Q: How does a binder grip a surface where greasy side chains sit among charged ones and exposed loop backbone? That is the problem posed by this site on a GreA/GreB family elongation factor from a Peptococcaceae bacterium.

Target sequence: MKKLSISIHAFESILESLVKLEEERDLILEYYVDPNDRARISQLIEKYIETIDLFLGIVEREDTWDKKLPLVTLDCEVEVEDILTQVRQKLRLVNATDEIKHGDVSIFSAPGNALLLKKTGSIVELELPAGKKKYRITGINAII

Starting nanobody: EVQLVESGGGLVQAGGSLRLSCVASGITIAGDQMAWYRQPPGNERDWVATILYKSTYYADSVKGRFTVSRDNAKNTLYLQMNSLEPEDTATYYCWDLDHQIWGQGTLVTVSS

Structure prediction before any mutation:
Amino acid sequence: MKKLSISIHAFESILESLVKLEEERDLILEYYVDPNDRARISQLIEKYIETIDLFLGIVEREDTWDKKLPLVTLDCEVEVEDILTQVRQKLRLVNATDEIKHGDVSIFSAPGNALLLKKTGSIVELELPAGKKKYRITGINAII
Amino acid sequence: EVQLVESGGGLVQAGGSLRLSCVASGITIAGDQMAWYRQPPGNERDWVATILYKSTYYADSVKGRFTVSRDNAKNTLYLQMNSLEPEDTATYYCWDLDHQIWGQGTLVTVSS
Repeated sequence: MKKLSISIHAFESILESLVKLEEERDLILEYYVDPNDRARISQLIEKYIETIDLFLGIVEREDTWDKKLPLVTLDCEVEVEDILTQVRQKLRLVNATDEIKHGDVSIFSAPGNALLLKKTGSIVELELPAGKKKYRITGINAII
Repeated sequence: EVQLVESGGGLVQAGGSLRLSCVASGITIAGDQMAWYRQPPGNERDWVATILYKSTYYADSVKGRFTVSRDNAKNTLYLQMNSLEPEDTATYYCWDLDHQIWGQGTLVTVSS
């Protein structure tokens, strides 16, 4: 059975984003003046760090140009498909400290949180500007 | 009750300025990813600007003329619109991505 693997470049991208998130945790929490929001964001960050640390510890690294990832991470591109219309779109998952572009989704937003750490094939319910819809995750790629 | 309420729309002559406000209640918008959209008469809703913390990004058609900003103490998102053109005529909506809420809209009419 083939072991779980990702490219060296995807591994380094995930690790770089993880380290940045750990370093910026206190700054990020300052953005949220409401204590309940701060607690929620802190727990999300802790869960992400723990999950990604485990993932990076078990995954094999391959010298390839493949950007495919087995789960949704910070700083990745996710392709989703509306299960009713089969219309596809791509979303970039970003940190609160990143420079935002059109179509980016903060991991701390409701739709970002619903996508984070999910696997290809998962069905999620997202409410985006176009409305509340069910989507299938059809692709996950590192941004290198 | 959770809601976003836009205000500041109205009739203005081309070349003029308006400042739109989006006041949030029932939620705290500090830190949220928020955006302004507009719907011209008889057309679909178009993206105008996005803010996440202090990072902003603008549609090409408004870049340099519009500024999005946020006042956390007043729990309010703003859109400063300068050098208005008749093509800017639309109902303007604020959107909070974190809480997944639209405002009701405020109409801006720019006459030539």

A: It has to suit both kinds of chemistry at close range. The structures here are modelled, so every effect on binding is a prediction. Numbering runs sequentially along each chain, without an antibody scheme.

Q: What does Y57D do in the nanobody's CDR2?

A: The tyrosine lies against target I100, K101 and H102. Replacing it is predicted to strengthen binding. Aspartate stays beside K101 and hydrogen-bonds to the H102 backbone, so a small, negative acceptor probably suits this lysine-bearing loop better than a ring. Y57D is carried forward.

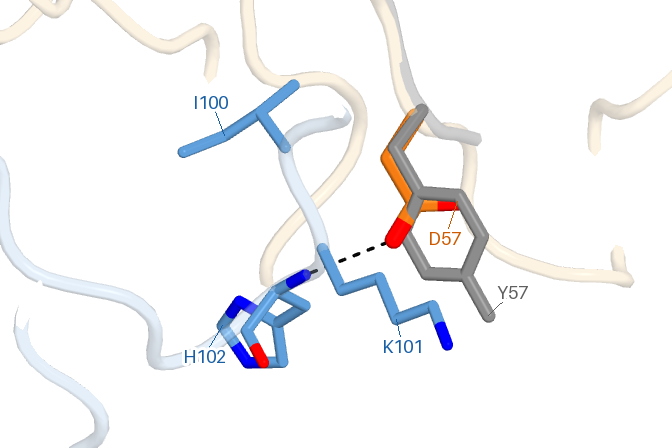
Y57D beside target I100, K101 and H102, with the old side chain gray, the new one orange and target residues blue. These views use one predicted model apiece and draw its polar contacts as dashes; some don't hold up in repeat predictions, and the text doesn't count them.

Q: What about adding Y53L+D98N?

A: Binder Y53 touches and hydrogen-bonds to target Y31, while binder D98, in CDR3, meets target S109 and makes a backbone hydrogen bond with A110. The modelled interface improves. Leucine reaches both Y31 and A96 of the target, perhaps fitting better between them. The A110 bond shifts to binder L97, and binder H99 gains one to target D37. Neither mutation can take sole credit, and both are kept.

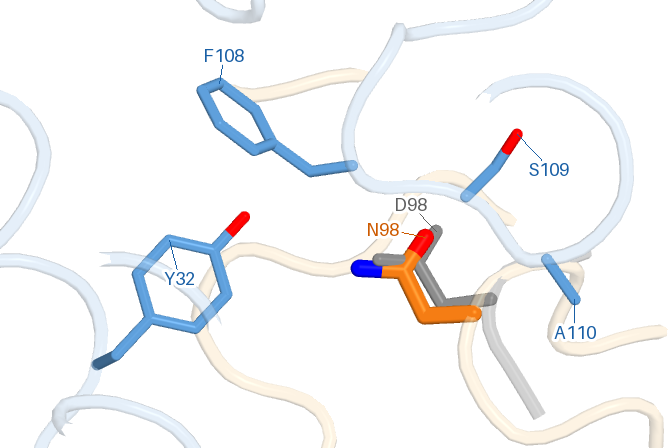
D98N with target Y32, F108, S109 and A110.

Q: How does L52R+L97I fare?

A: Binder L52 rests against target A96, I100 and S106, and L97 holds that backbone bond to A110. The pair is predicted to be severely damaging. Arginine bonds to the backbone of target N95, A96 and D98, and isoleucine touches S109 and P111, but the binder's H99 loses target D37 and its W95 loses E127. The new bonds may not repay the cost of accommodating a long, charged side chain, though isoleucine could also be responsible.

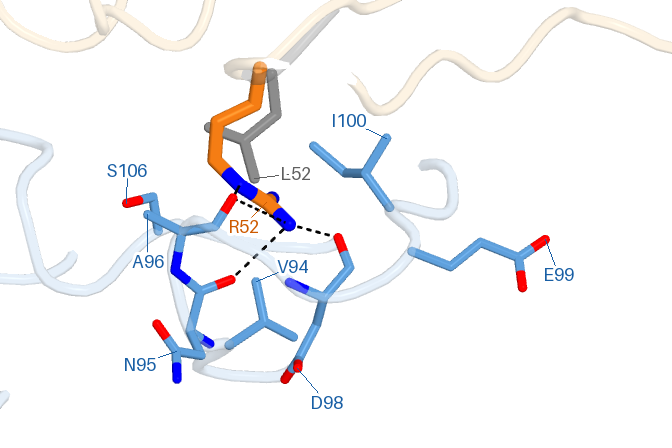
L52R with target residues including N95, A96, D98 and I100.

Q: And Q33F+L52V?

A: Binder Q33, in CDR1, hydrogen-bonds to the backbone of target D104 and S106, and L52 again starts against A96, I100 and S106. This mutant is expected to hurt badly. It has no reliably modelled binding position, so its contacts are unknown. Phenylalanine cannot make glutamine's side-chain hydrogen bonds, a plausible cause, but valine's share is unresolved.

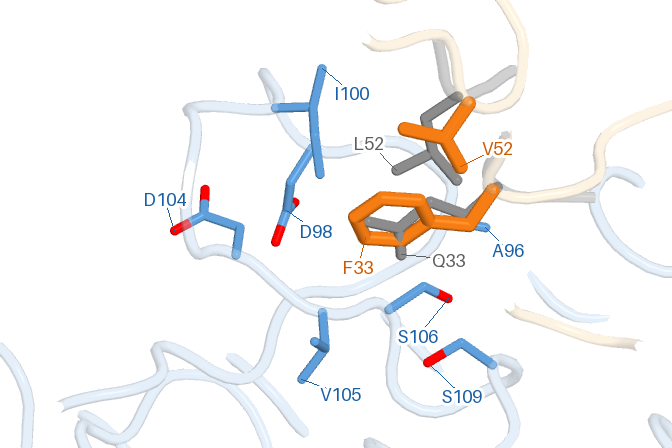
Q33F+L52V laid onto the earlier design's pose, near target A96, I100, D104 and S106.

Q: What happens with Q100G in CDR3?

A: The glutamine touches target A110 and hydrogen-bonds to E127. Its removal is predicted to be tolerated, with no real change. Glycine only grazes E127, suggesting that the side chain adds little on balance. The best design so far keeps Q100.

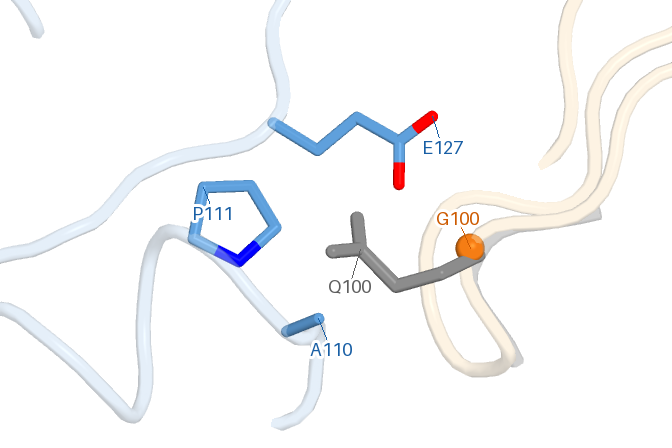
Q100G beside target A110, P111 and E127.

Q: What of L52N+N98D, which returns binder position 98 to aspartate?

A: L52 has only nonbonded contacts with target A96, I100 and S106, and N98 touches S109. The combination is predicted to be advantageous. N52 stays against A96 and I100 while hydrogen-bonding to the backbone of target A96 and D98. Binder L53 gains a backbone bond to A96, and binder D98 recovers its own to A110, although H99 loses target D37. A compact amide probably suits the loop's exposed backbone, but the two effects are not separated. Both mutations enter the best design so far.

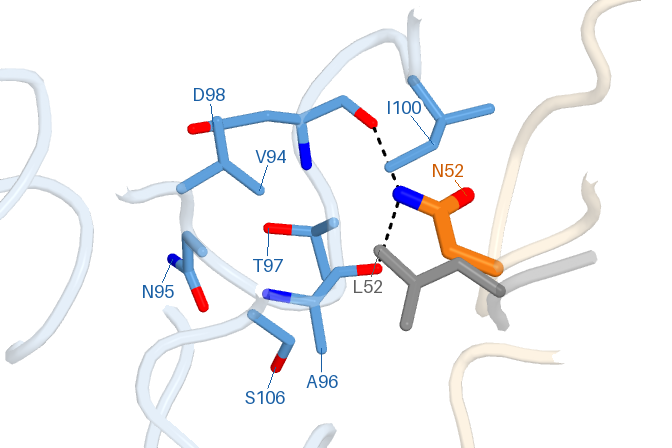
L52N with target residues including A96, T97, D98 and I100.

Q: How about N52T+S55N?

A: Binder N52 bonds to the backbone of target A96 and D98, and S55 to that of D98 and I100, while touching E99. The modelled interface deteriorates sharply. Threonine retains only contact with I100. N55 keeps E99 and the I100 bond, but neither new residue bonds to target D98, and binder L53 loses its A96 bond. Polarity alone seems insufficient, since these bonds depend on reach and geometry.

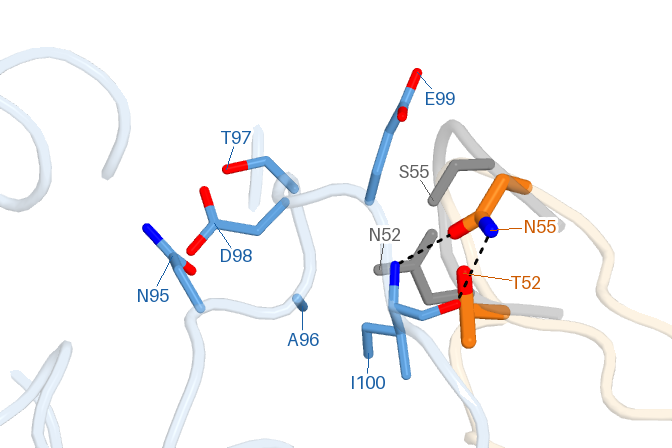
N52T+S55N along the target loop from N95 to I100.

Q: What does S55I+D98E give?

A: Binder S55 has those two bonds to the target loop, and binder D98 touches S109 and pairs backbone to backbone with A110. The mutant is predicted to weaken binding greatly. Isoleucine lies along target D98, E99 and I100 without hydrogen bonds, and glutamate keeps S109 but loses A110. Binder N52 and L53 each lose a bond too. Larger side chains may be displacing both loops from their backbone partners.

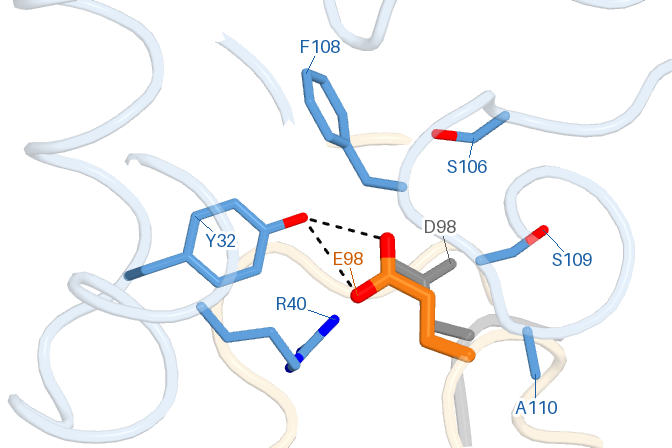
D98E with target residues including F108, S109 and A110.

Q: And T28N+L97A?

A: Binder T28 only brushes target V33 and D37, whereas L97 nestles against V105, S109 and P111. Together the mutations are expected to hurt a great deal. Asparagine remains peripheral, and alanine makes just faint contact with target S109, A110 and P111. Lost hydrophobic packing at binder position 97 is the likelier cause, though it is not isolated.

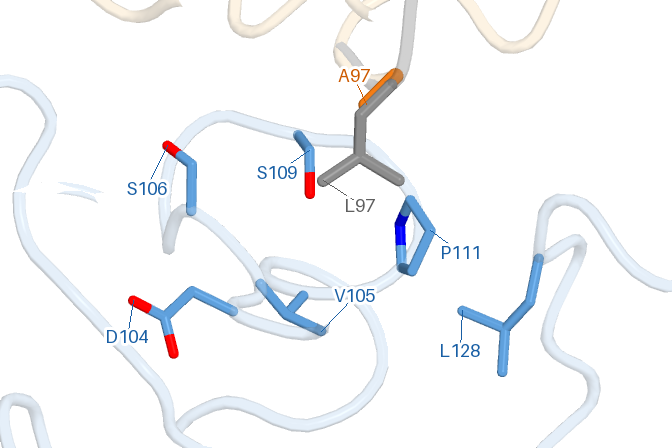
L97A with target residues including V105, S109 and P111.

Q: What about L97K by itself?

A: The leucine again starts against target V105, S109 and P111. Lysine is predicted to be highly damaging. It bonds to the target's D104 backbone and still touches P111, but gives up V105 and S109. One hydrogen bond apparently cannot make up for putting a charge where leucine fits snugly.

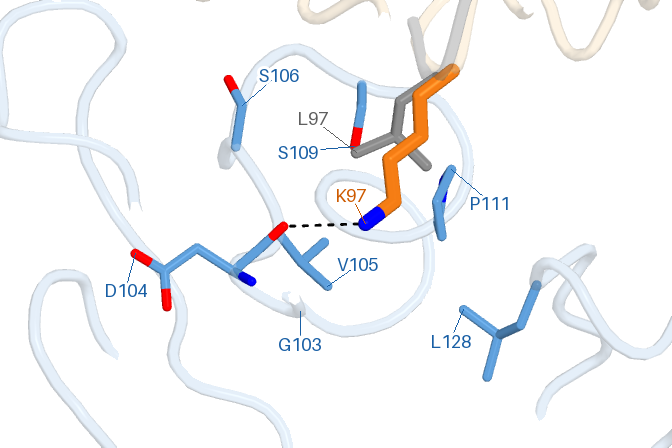
L97K with target residues including D104, V105, S109 and P111.

Q: How does D32A+N52Q turn out?

A: Binder D32 hardly contacts target Y32, while N52 bonds to the backbone of target A96 and D98. The pair is predicted to weaken binding. Alanine is just as marginal. Glutamine still touches A96 but bonds to target S106 instead, and binder L53 and S55 each lose a bond to the loop. The extra methylene probably carries the amide past its former partners, although D32A may contribute.

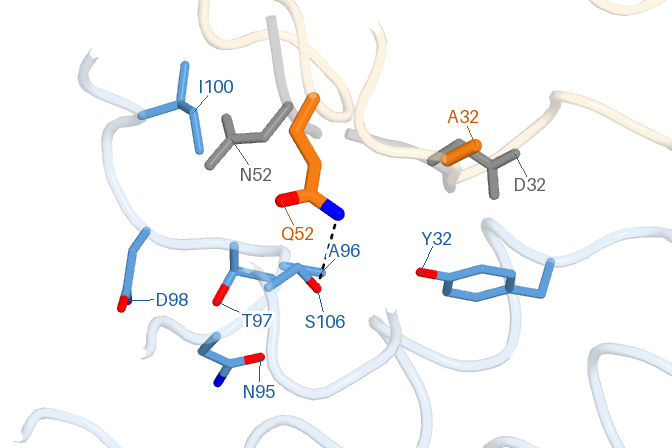
D32A+N52Q with target residues including Y32, A96, D98 and S106.

Q: What is the effect of D57L+D98T?

A: Binder D57 touches target I100 and K101 and bonds to the H102 backbone, while binder D98 meets S109 and A110. Here the modelled interface deteriorates markedly. Threonine preserves both of those CDR3 interactions. Leucine touches I100, K101 and H102 without the hydrogen bond, much like the original tyrosine. That points toward position 57, in line with Y57D, without clearing threonine.

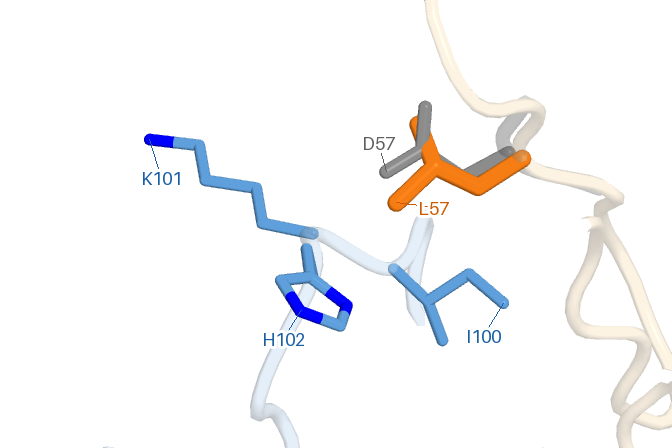
D57L beside target I100, K101 and H102.

Q: And L53F+L97I?

A: Binder L53 contacts target Y31, A96 and T97, with a backbone bond to A96, and L97 contacts V105, S109 and P111. A large loss of binding strength is predicted. Phenylalanine keeps the same neighbours but loses the bond, isoleucine no longer reaches V105, and binder S55 loses its bond to target D98. Shape seems to matter beyond hydrophobicity. Both mutants containing L97I fare poorly, though each has a second mutation.

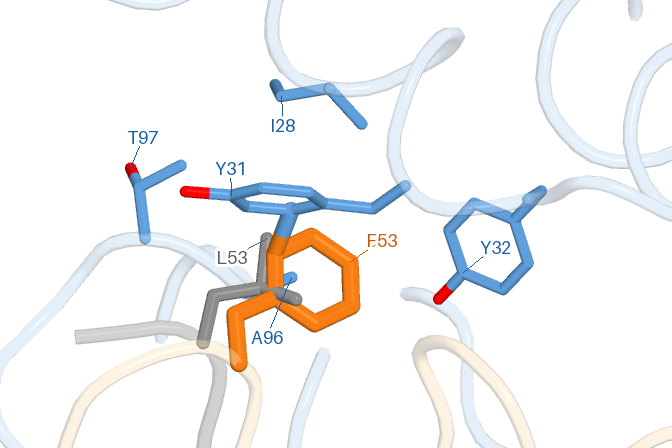
L53F with target residues including Y31, A96 and T97.

Q: What does G31K+D32T do in CDR1?

A: Binder G31 hydrogen-bonds through its backbone to target Y32, which binder D32 only skims. This is expected to hurt substantially. Lysine leans against target Y31, the bond to Y32 disappears, and threonine finds no lasting contact. Glycine may allow a backbone shape or close approach that lysine cannot, but the pair leaves this uncertain.

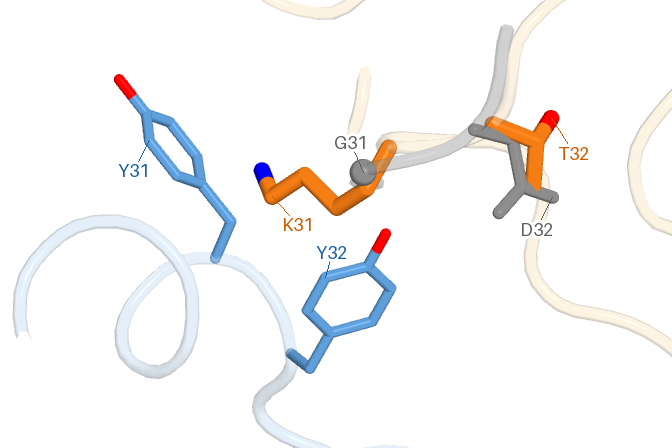
G31K+D32T beside target Y31 and Y32.

Q: What about Q100M?

A: In the best design so far, the glutamine touches target A110, P111 and E127. Methionine is predicted to be very damaging. It keeps A110 and E127 but loses P111, and binder L97 slips away from target V105. Since glycine is tolerated here in an earlier design, losing glutamine is an unlikely explanation. Methionine may disturb how CDR3 sits, but the contacts do not settle it.

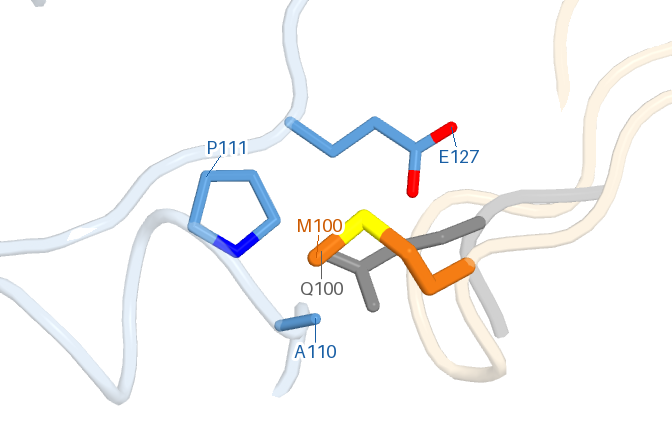
Q100M beside target A110, P111 and E127.

Q: Which design is best overall?

A: The one carrying L52N+Y53L+Y57D, with binder position 98 back at its original aspartate. It is predicted to bind far more strongly than the starting nanobody, and its interface is modelled with confidence.

Final sequence: EVQLVESGGGLVQAGGSLRLSCVASGITIAGDQMAWYRQPPGNERDWVATINLKSTDYADSVKGRFTVSRDNAKNTLYLQMNSLEPEDTATYYCWDLDHQIWGQGTLVTVSS

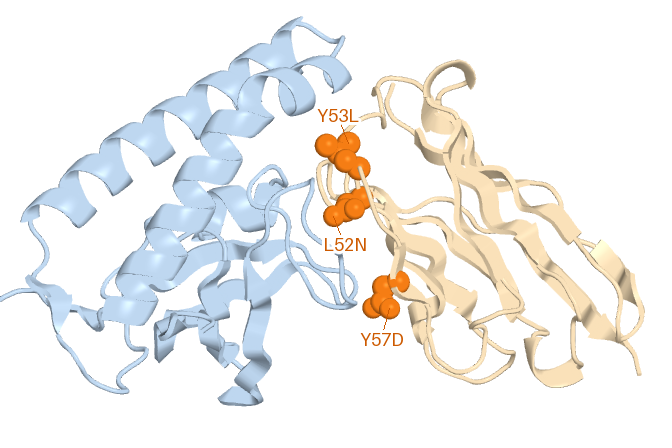
The final complex, with the target pale blue, the binder pale orange and side chains that differ from the start as orange spheres.

Q: What does this target want from a binder?

A: The predictions favor compact polar side chains along the target's backbone from A96 to S106: the binder's N52, S55 and D57, plus Q33. They favor leucine at binder position 53, against target Y31 and A96, and at 97, against V105, S109 and P111. Binder G31 and D98 supply backbone hydrogen bonds. Binder W47 covers target H102, while Y37, W95 and W102 gather around P129, though these aromatics are never varied.

The evidence is most direct for aspartate at binder position 57 and against lysine at 97 or methionine at 100, where glycine is tolerated. Paired mutations add more tentative warnings against changing the length or branching of N52, putting hydrophobic side chains at 33, 55 or 57, enlarging 31, 53 or 98, and shrinking or reshaping L97. Above all, the predictions favor side chains that reach the target's backbone without dislodging their neighbours' hydrogen bonds.